# Fitting an antibody to an acyl carrier protein

An acidic protein surface poses an awkward chemical problem. Its carboxylates are comfortable in water, so a binder that covers them must compensate for the water it displaces, while also fitting the nonpolar groups between them. The target here, an acyl carrier protein from Streptomyces, presents just such a mixture across its helices and loops.

Target sequence: MTKGQPGGSSGRAAGEEQGTMAGAVYEKLVKILDETFGVEVEMIRAEATLSALELDSLAVAELAAMVQDEFGIKMSSADVGKGSTLAEVAAVIDAKMMSVAVAGS

Starting antibody Fv: VH: EVKLEESGGGLVQPGGSMKLSCVASGIKLSRYIASWVRQSPEKGLEWVAEIKSKKQGSATHYAASVKGRFTISRDDSKSSVYLQMNNLRPEDTGIYYCTTRKHPYGGMQYWGQGTSLTVSS VL: DIVLTQSPASLAVSLGQRATISCRASESLEKYGHSILNWFQQRPGQPPKLLIYAASELQSGVPARFSGSGSGTDFSLNIHPMEEDDTAMYFCQQGLSYPFTFGGGTKLEIK

This is the structural model for those sequences.
Amino acid sequence: MTKGQPGGSSGRAAGEEQGTMAGAVYEKLVKILDETFGVEVEMIRAEATLSALELDSLAVAELAAMVQDEFGIKMSSADVGKGSTLAEVAAVIDAKMMSVAVAGS
Amino acid sequence: EVKLEESGGGLVQPGGSMKLSCVASGIKLSRYIASWVRQSPEKGLEWVAEIKSKKQGSATHYAASVKGRFTISRDDSKSSVYLQMNNLRPEDTGIYYCTTRKHPYGGMQYWGQGTSLTVSS
Amino acid sequence: DIVLTQSPASLAVSLGQRATISCRASESLEKYGHSILNWFQQRPGQPPKLLIYAASELQSGVPARFSGSGSGTDFSLNIHPMEEDDTAMYFCQQGLSYPFTFGGGTKLEIK
């Protein structure tokens, strides 16, 4: 049996296409919430807080780590909490990705 | 009200096979990670196997002592989790619990009453 | 495998007093700023019941007289005040890495 971590996955490098980034980021967030955290897709709305989606502080910390890996950005407890809405989380990701893309070129 | 109900235990000879079932009600099982945990007086509580949610690809993981002999599976349309146990050994004897958790690092919040398995000549 | 060592194996506590059960992990249980250590109660003839998750988070529906503390490798479950219904076995469990493992248990009873 391989020792494994029940919740981890690899992120992607920053610097991907900058087109409709807010929409693409939001859609990836929805996918993570649906697939990893088991949130009913019908409950996932831009104005919903993470706590309204039944994520506790540990689940939020795991989400932040997955976002960090997926988008190649740095996420901290100041960036996302149970009171954050999905729109707010997506906006933070977008801002950080634009900052990294500029610096990495 | 959430309820998990195991069945399928009993007496079996070494080398035999047995299939356990766990039926869930009061939750959408498809959203949950399901596990089997067994208990014996000599070894206490032992995690046996888990199966991730359907959205997580129903990925499976096994304790080393059962890998290759046990198969966990799920049928979300029947709100059920199964444990197929082959080549049973006396050390597999115990009470088998079905349990679920929602998040990868979350606690096992729902448990069935358990079903008893005895592997003896 | 992560080994969890509970102490004591057995504990008798007077009604109204504090019970403290310890769990030590063979390696750190920290992930994402939390320790992935859970506490379960098991009354005779019943399945385990989740009391505490993430070392110190009280599970919904569990009385506030139960509390968990510790981080990294050293953890405690506290019950204060001790009540008759608390006579049971108590187990710690790590959910950090496969295989998930349980402590050997602590029998708690009224003195």

Every structure and effect described here comes from a computer model's assessment of the interface, not from measurement. The prefixes H: and L: mark the antibody's heavy and light chains, and unprefixed residues belong to the target. Numbering is sequential along each chain. Each variant is made from, and compared with, the best design so far, called the reference.

## The helical face and its acidic neighbors

What does L:p.Tyr32Lys, in CDR-L1, do to the starting design?

Prediction: The swap is expected to reduce affinity. L:Tyr32 rests against Ala61, Glu62 and Ala65 on a target helix. Lysine could in principle pair with the glutamate, but the variant yields no reliable pose. A broad ring probably covers the two small alanines better than a flexible, charged chain does.

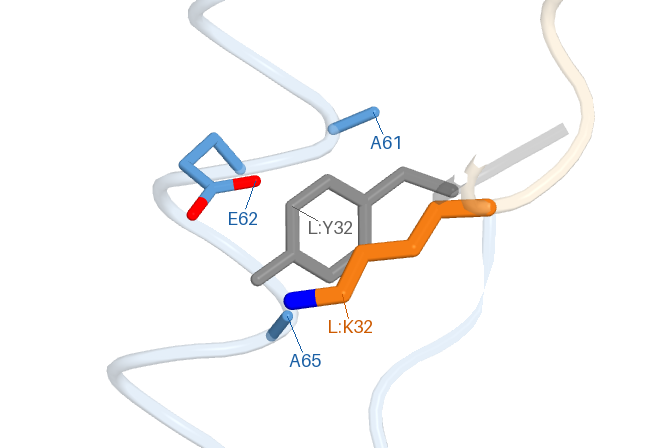
L:p.Tyr32Lys beside Ala61, Glu62 and Ala65, with the old side chain in gray, the new one in orange and target residues in blue. In every panel, a dashed line is a polar contact in that particular model; a bond that most other predictions lack is treated as absent in the text.

How does H:p.Arg101Tyr fare in CDR-H3?

Prediction: Predicted binding is weaker. H:Arg101 has no consistent contact with the target, and the tyrosine variant cannot be placed with confidence, so contacts do not explain the loss. The arginine may support the loop or contribute favorable charge from a distance.

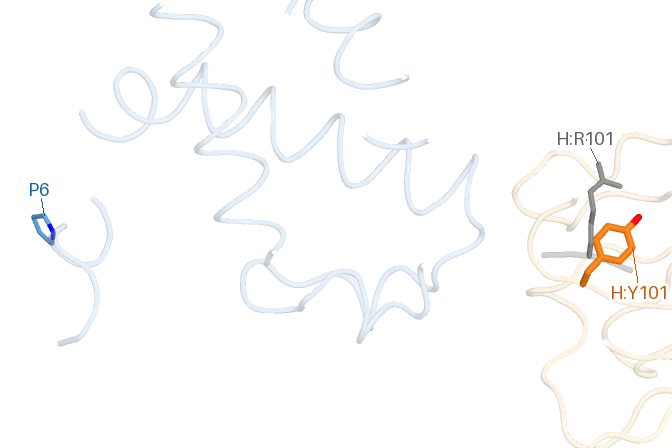
H:p.Arg101Tyr, shown with the target's Pro6.

What happens when H:p.Lys55Gln removes a charge from CDR-H2?

Prediction: The swap is predicted to be neutral, and the reference keeps its lysine. H:Lys55 lies against Asp34 and Glu35, forming a salt bridge with Asp34. Glutamine gives up the bridge but still touches both residues, which suggests that a slender polar chain is enough in this setting.

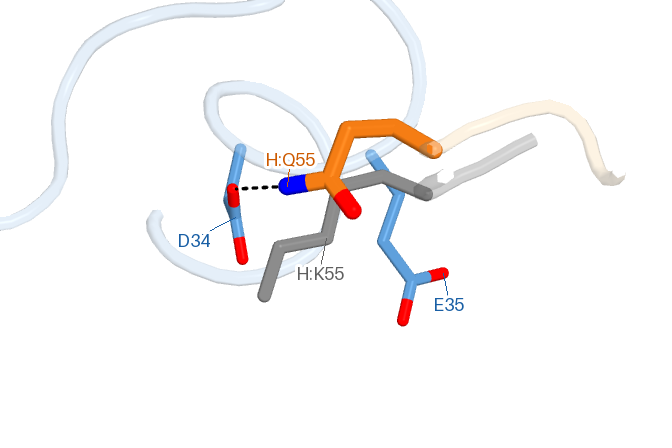
H:p.Lys55Gln next to Asp34 and Glu35.

Back on the helix, what is the effect of L:p.Tyr32Asn?

Prediction: Predicted affinity decreases. The small amide replaces the ring that covers Ala61, Glu62 and Ala65, and the resulting pose is uncertain. With both charged and neutral replacements falling short, the tyrosine's broad surface looks like the useful feature.

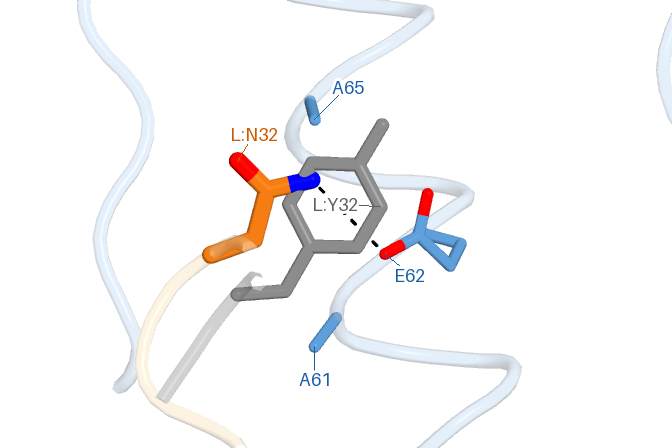
L:p.Tyr32Asn alongside Ala61, Glu62 and Ala65.

## The helix end and loop from Asp34 to Glu40

What comes of H:p.Ser53Arg in CDR-H2?

Prediction: The swap is predicted to boost binding greatly, and this variant becomes the reference. Serine makes no lasting target contact, whereas arginine hydrogen-bonds to the backbone of Glu35 and Thr36 and lies against Thr36 and Gly38. The pose shifts too, bringing H:Arg31 against Gly38 and H:Pro104 against Phe37. Backbone carbonyls at the end of a helix often lack partners, and arginine's long reach and multiple hydrogen-bond donors probably suit them well.

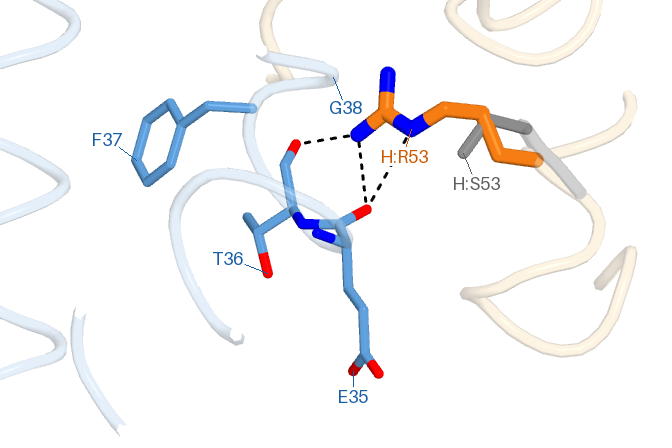
H:p.Ser53Arg with Glu35, Thr36, Phe37 and Gly38.

How does a neutral amide compare, in H:p.Arg53Gln?

Prediction: Predicted binding is much weaker. Glutamine can donate hydrogen bonds, but no dependable pose shows it taking over the arginine's bonds to Glu35 and Thr36. Its shorter reach and lack of charge may both matter.

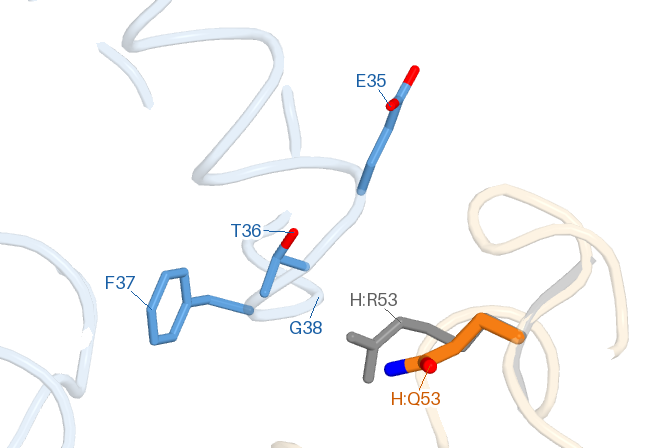
H:p.Arg53Gln overlaid on the reference pose, with Glu35 through Gly38.

What about an aromatic side chain here, with H:p.Arg53Tyr?

Prediction: This swap is expected to reduce affinity. Tyrosine covers Thr36, Phe37 and Gly38 but makes neither backbone hydrogen bond. Elsewhere, H:His103 gains contact with Leu55, while H:Lys55 loses contact with Glu35. The added packing apparently cannot make up for the polar interactions.

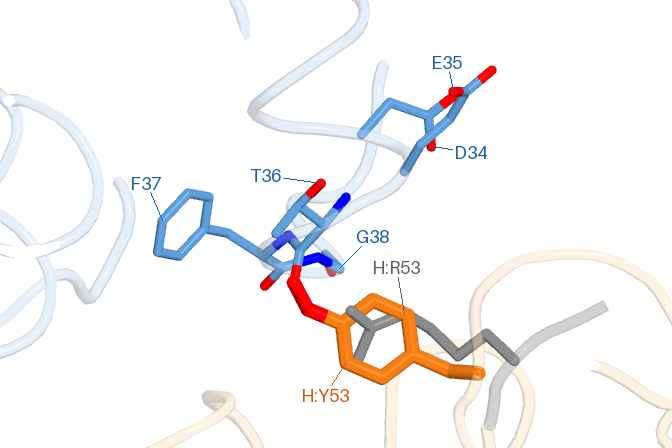
H:p.Arg53Tyr beside the stretch from Asp34 to Gly38.

How does CDR-H3 respond to H:p.Pro104Arg?

Prediction: Predicted affinity is about the same, so proline stays. H:Pro104 touches Phe37 and Glu62, while the arginine finds no regular partner. H:His103 gains a hydrogen bond to Glu62, but H:Arg53 loses its packing with Gly38, as does H:Tyr105 with Leu58. These changes may roughly cancel.

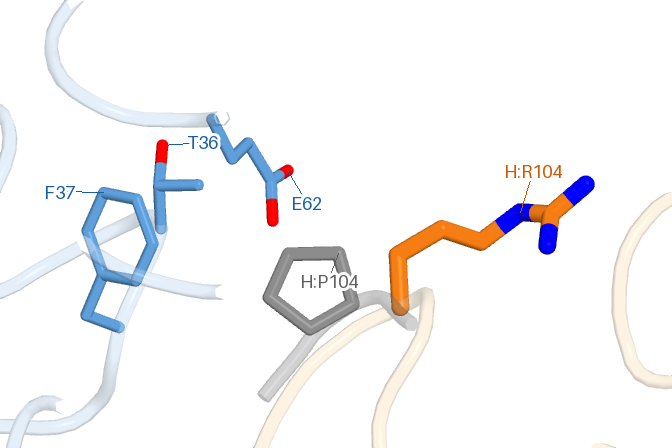
H:p.Pro104Arg with Thr36, Phe37 and Glu62.

What does H:p.Lys55Tyr do beside the acidic pair?

Prediction: It is predicted to be strongly deleterious. Tyrosine still touches Glu35 but loses both the salt bridge and the packing with Asp34. Since glutamine gives up the bridge without evident cost in the starting design, the ring's bulk or the complete loss of Asp34 contact is a likelier cause than charge alone.

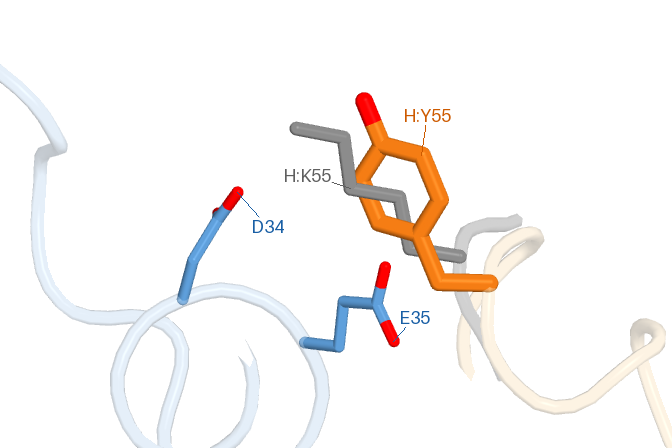
H:p.Lys55Tyr next to Asp34 and Glu35.

Where does the short amide of H:p.Arg53Asn leave the design?

Prediction: Predicted affinity decreases. Asparagine retains the backbone hydrogen bond to Glu35 but lacks arginine's contacts with Thr36 and Gly38, although H:Pro104 now touches Thr36. It seems to do part of arginine's job. The longer glutamine fares worse, so reach alone cannot explain this position.

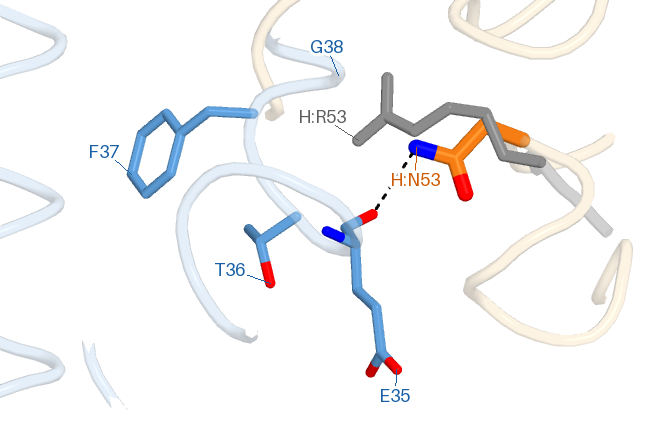
H:p.Arg53Asn with Glu35 through Gly38.

In CDR-H1, what follows from H:p.Arg31His?

Prediction: The swap is predicted to diminish binding. H:Arg31 forms salt bridges with Asp34 and Glu40 and lies against Gly38 and Glu40. Histidine still touches Glu40 and hydrogen-bonds to the Gly38 backbone, but both bridges disappear. A shorter, mostly uncharged side chain is probably ill suited to spanning two carboxylates.

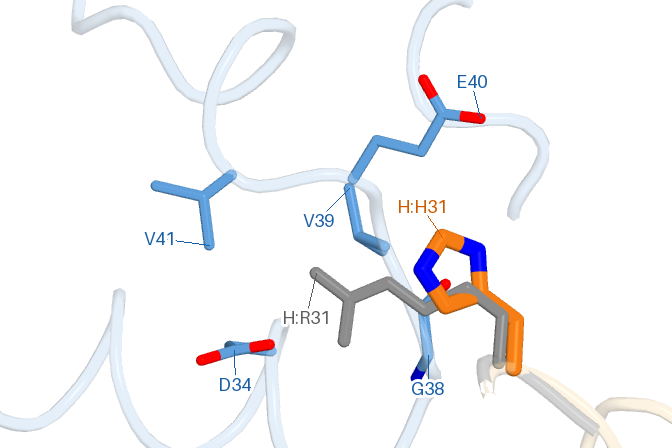
H:p.Arg31His among Asp34, Gly38, Val39, Glu40 and Val41.

How does a nonpolar ring behave in H:p.Lys55Phe?

Prediction: Predicted affinity decreases sharply. Phenylalanine cannot reproduce the lysine's salt bridge to Asp34, and the variant's placement on the target is unresolved. Together with the tyrosine result, this suggests that Asp34 and Glu35 accommodate a flexible polar chain much better than a ring.

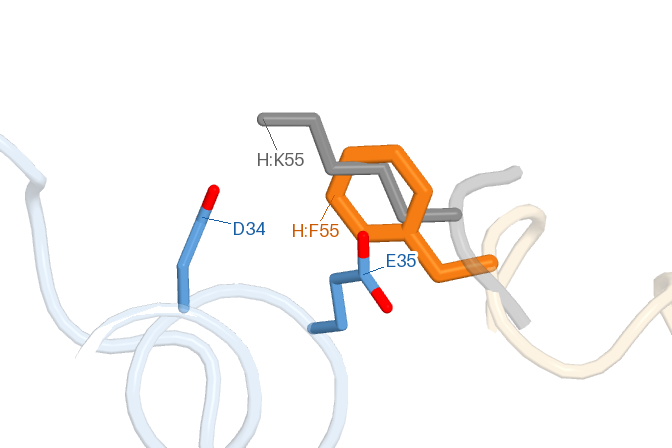
H:p.Lys55Phe shown with Asp34 and Glu35.

## Around Asp56, Leu58 and Glu62

What is the result of L:p.Lys31Tyr in CDR-L1?

Prediction: Predicted binding is weaker. The lysine only grazes Leu58, while tyrosine settles against Glu62. However, L:Tyr32 loses contact with Ala61, and H:Pro104 with Phe37. H:Arg31 trades its packing against Gly38 for a backbone hydrogen bond and gains a salt bridge to Glu54. The disturbed packing, or the loss of positive charge near an acidic surface, may outweigh the gains.

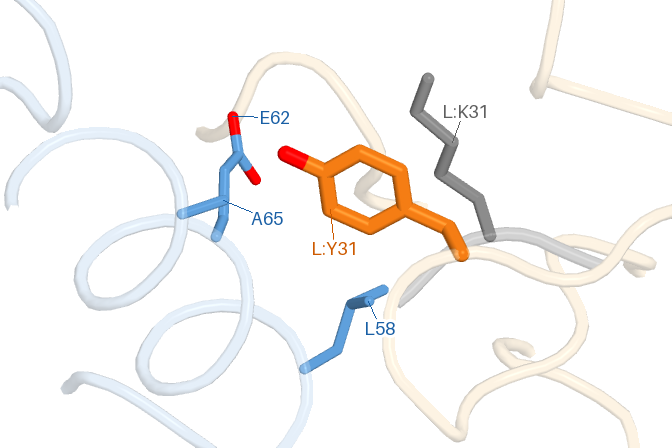
L:p.Lys31Tyr with Leu58, Glu62 and Ala65.

What happens when H:p.Gly107Arg adds a side chain to CDR-H3?

Prediction: The swap is expected to enhance affinity, and it joins H:Arg53 in the reference. Glycine has no stable contact here, whereas arginine forms a salt bridge with Asp56, which L:Tyr53 no longer rests against. Across the interface, H:Arg53 moves a backbone hydrogen bond from Glu35 to Phe37, H:Arg31 gains one to Gly38, and H:Gln56 meets Glu35. The new charge pair is the likeliest source of the gain.

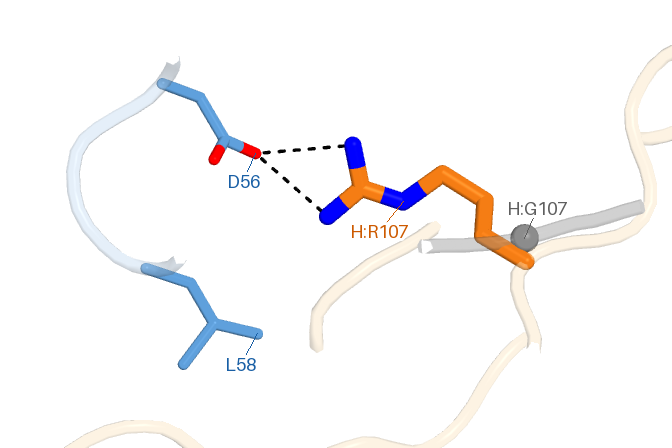
H:p.Gly107Arg beside Asp56 and Leu58.

What does exchanging isomers do in L:p.Ile36Leu?

Prediction: It is predicted to diminish binding greatly. Both side chains touch Leu58, so that contact alone does not explain the result. Farther away, H:Arg53 lets go of Phe37 and bonds to Glu35 again, H:Gln56 loses Thr36, and H:Lys102 and H:Pro104 pick up Gly38 and Thr36, respectively. Moving the side chain's branch point may change how the whole antibody sits.

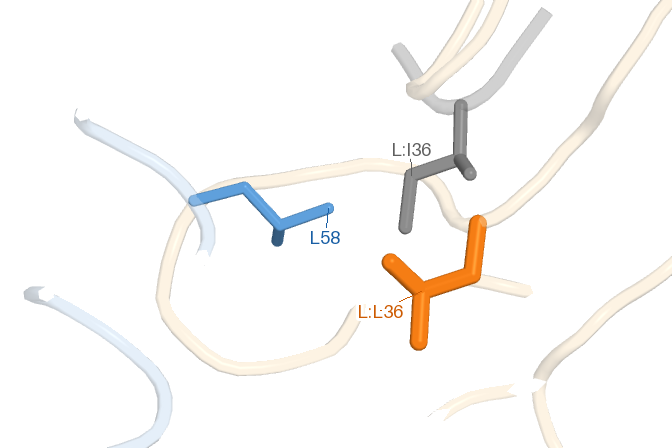
L:p.Ile36Leu next to Leu58.

How does a larger nonpolar residue fare in H:p.Pro104Leu?

Prediction: Predicted binding is far weaker. In this reference, proline fits against Phe37, Ala59 and Glu62, while leucine exchanges Ala59 for Thr36. Neighboring H:His103 loses its hydrogen bond to Asp56 and its contact with Leu58, and H:Arg53 loses its bond to Phe37. Because arginine is tolerated here in an earlier reference, a poor fit for leucine is a safer inference than a strict need for proline.

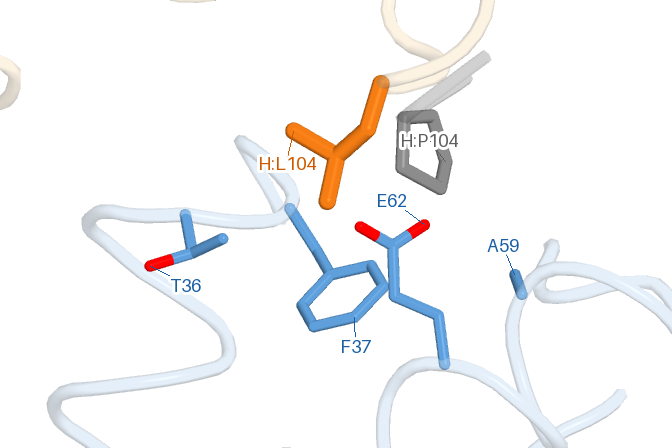
H:p.Pro104Leu among Thr36, Phe37, Ala59 and Glu62.

## The base of CDR-H3

What does the extra positive charge of H:p.Gln109Lys do?

Prediction: The swap is predicted to be neutral and is not carried forward. Neither residue engages the target consistently. H:Arg53 trades Phe37 for Glu35, H:Gln56 loses Thr36, and H:Lys102 and H:His103 gain contacts with Gly38 and Phe37, respectively. Without a partner, the added charge seems to offer little here.

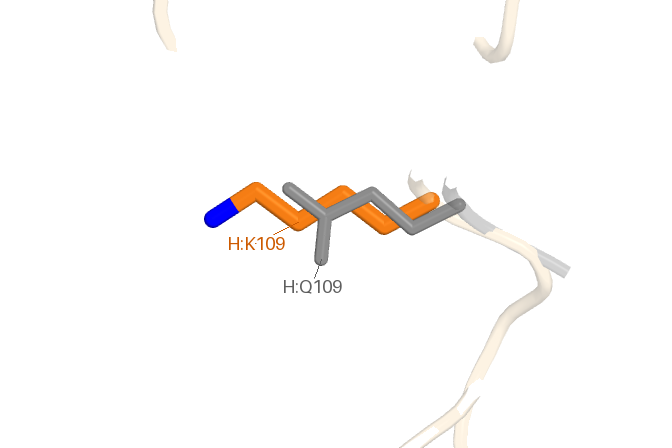
H:p.Gln109Lys, with no target residue near enough to show.

One position earlier, what is the effect of H:p.Met108Phe?

Prediction: Predicted affinity decreases. Neither side chain has a persistent target contact, yet H:Arg53 loses its hold on Phe37 and H:Gln56 separates from Thr36. The effect is presumably indirect, perhaps because the rigid ring alters packing beneath the loop.

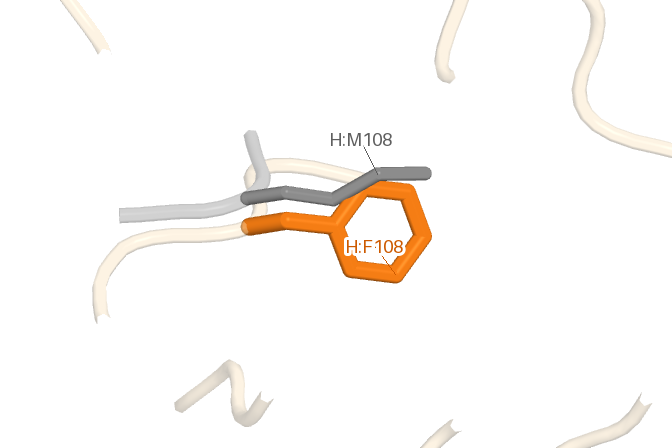
H:p.Met108Phe, with no target residue close enough to appear.

## The interface as a whole

The best design carries H:p.Ser53Arg/H:p.Gly107Arg. Its predicted binding is much stronger than that of the starting antibody, and its interface is modelled with confidence.

Final sequence: VH: EVKLEESGGGLVQPGGSMKLSCVASGIKLSRYIASWVRQSPEKGLEWVAEIKRKKQGSATHYAASVKGRFTISRDDSKSSVYLQMNNLRPEDTGIYYCTTRKHPYGRMQYWGQGTSLTVSS VL: DIVLTQSPASLAVSLGQRATISCRASESLEKYGHSILNWFQQRPGQPPKLLIYAASELQSGVPARFSGSGSGTDFSLNIHPMEEDDTAMYFCQQGLSYPFTFGGGTKLEIK

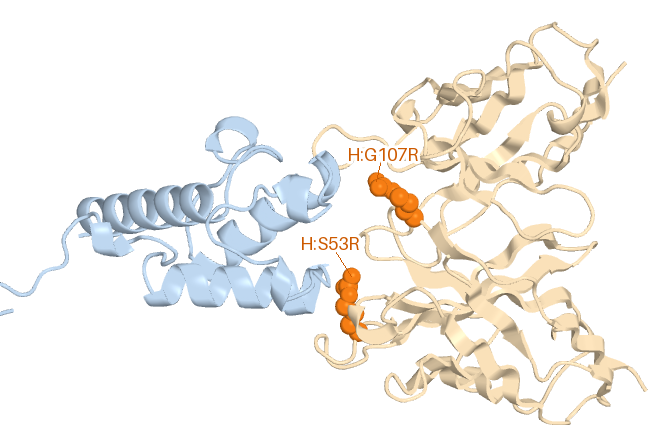
The whole complex, with the target in pale blue, the antibody in pale orange and the side chains of H:p.Ser53Arg/H:p.Gly107Arg as orange spheres.

The predictions favor positive side chains placed within reach of specific partners. H:Arg53 bonds to the backbone at the helix end, H:Arg107 pairs with Asp56, and H:Arg31 engages Asp34 and the following loop, where H:Lys28 pairs with Glu40. At H:Lys55, a flexible polar chain appears to matter more than the charge itself.

Beside these polar contacts, the predictions favor keeping particular shapes: the ring of L:Tyr32 over Ala61, Glu62 and Ala65, the branching of L:Ile36 against Leu58, and compact H:Pro104 against Phe37 and Ala59. They argue against rings in place of H:Lys55 or L:Lys31, leucine in place of L:Ile36 or H:Pro104, and aromatic replacements for H:Arg101 or H:Met108, which appear to support the interface without steadily touching the target.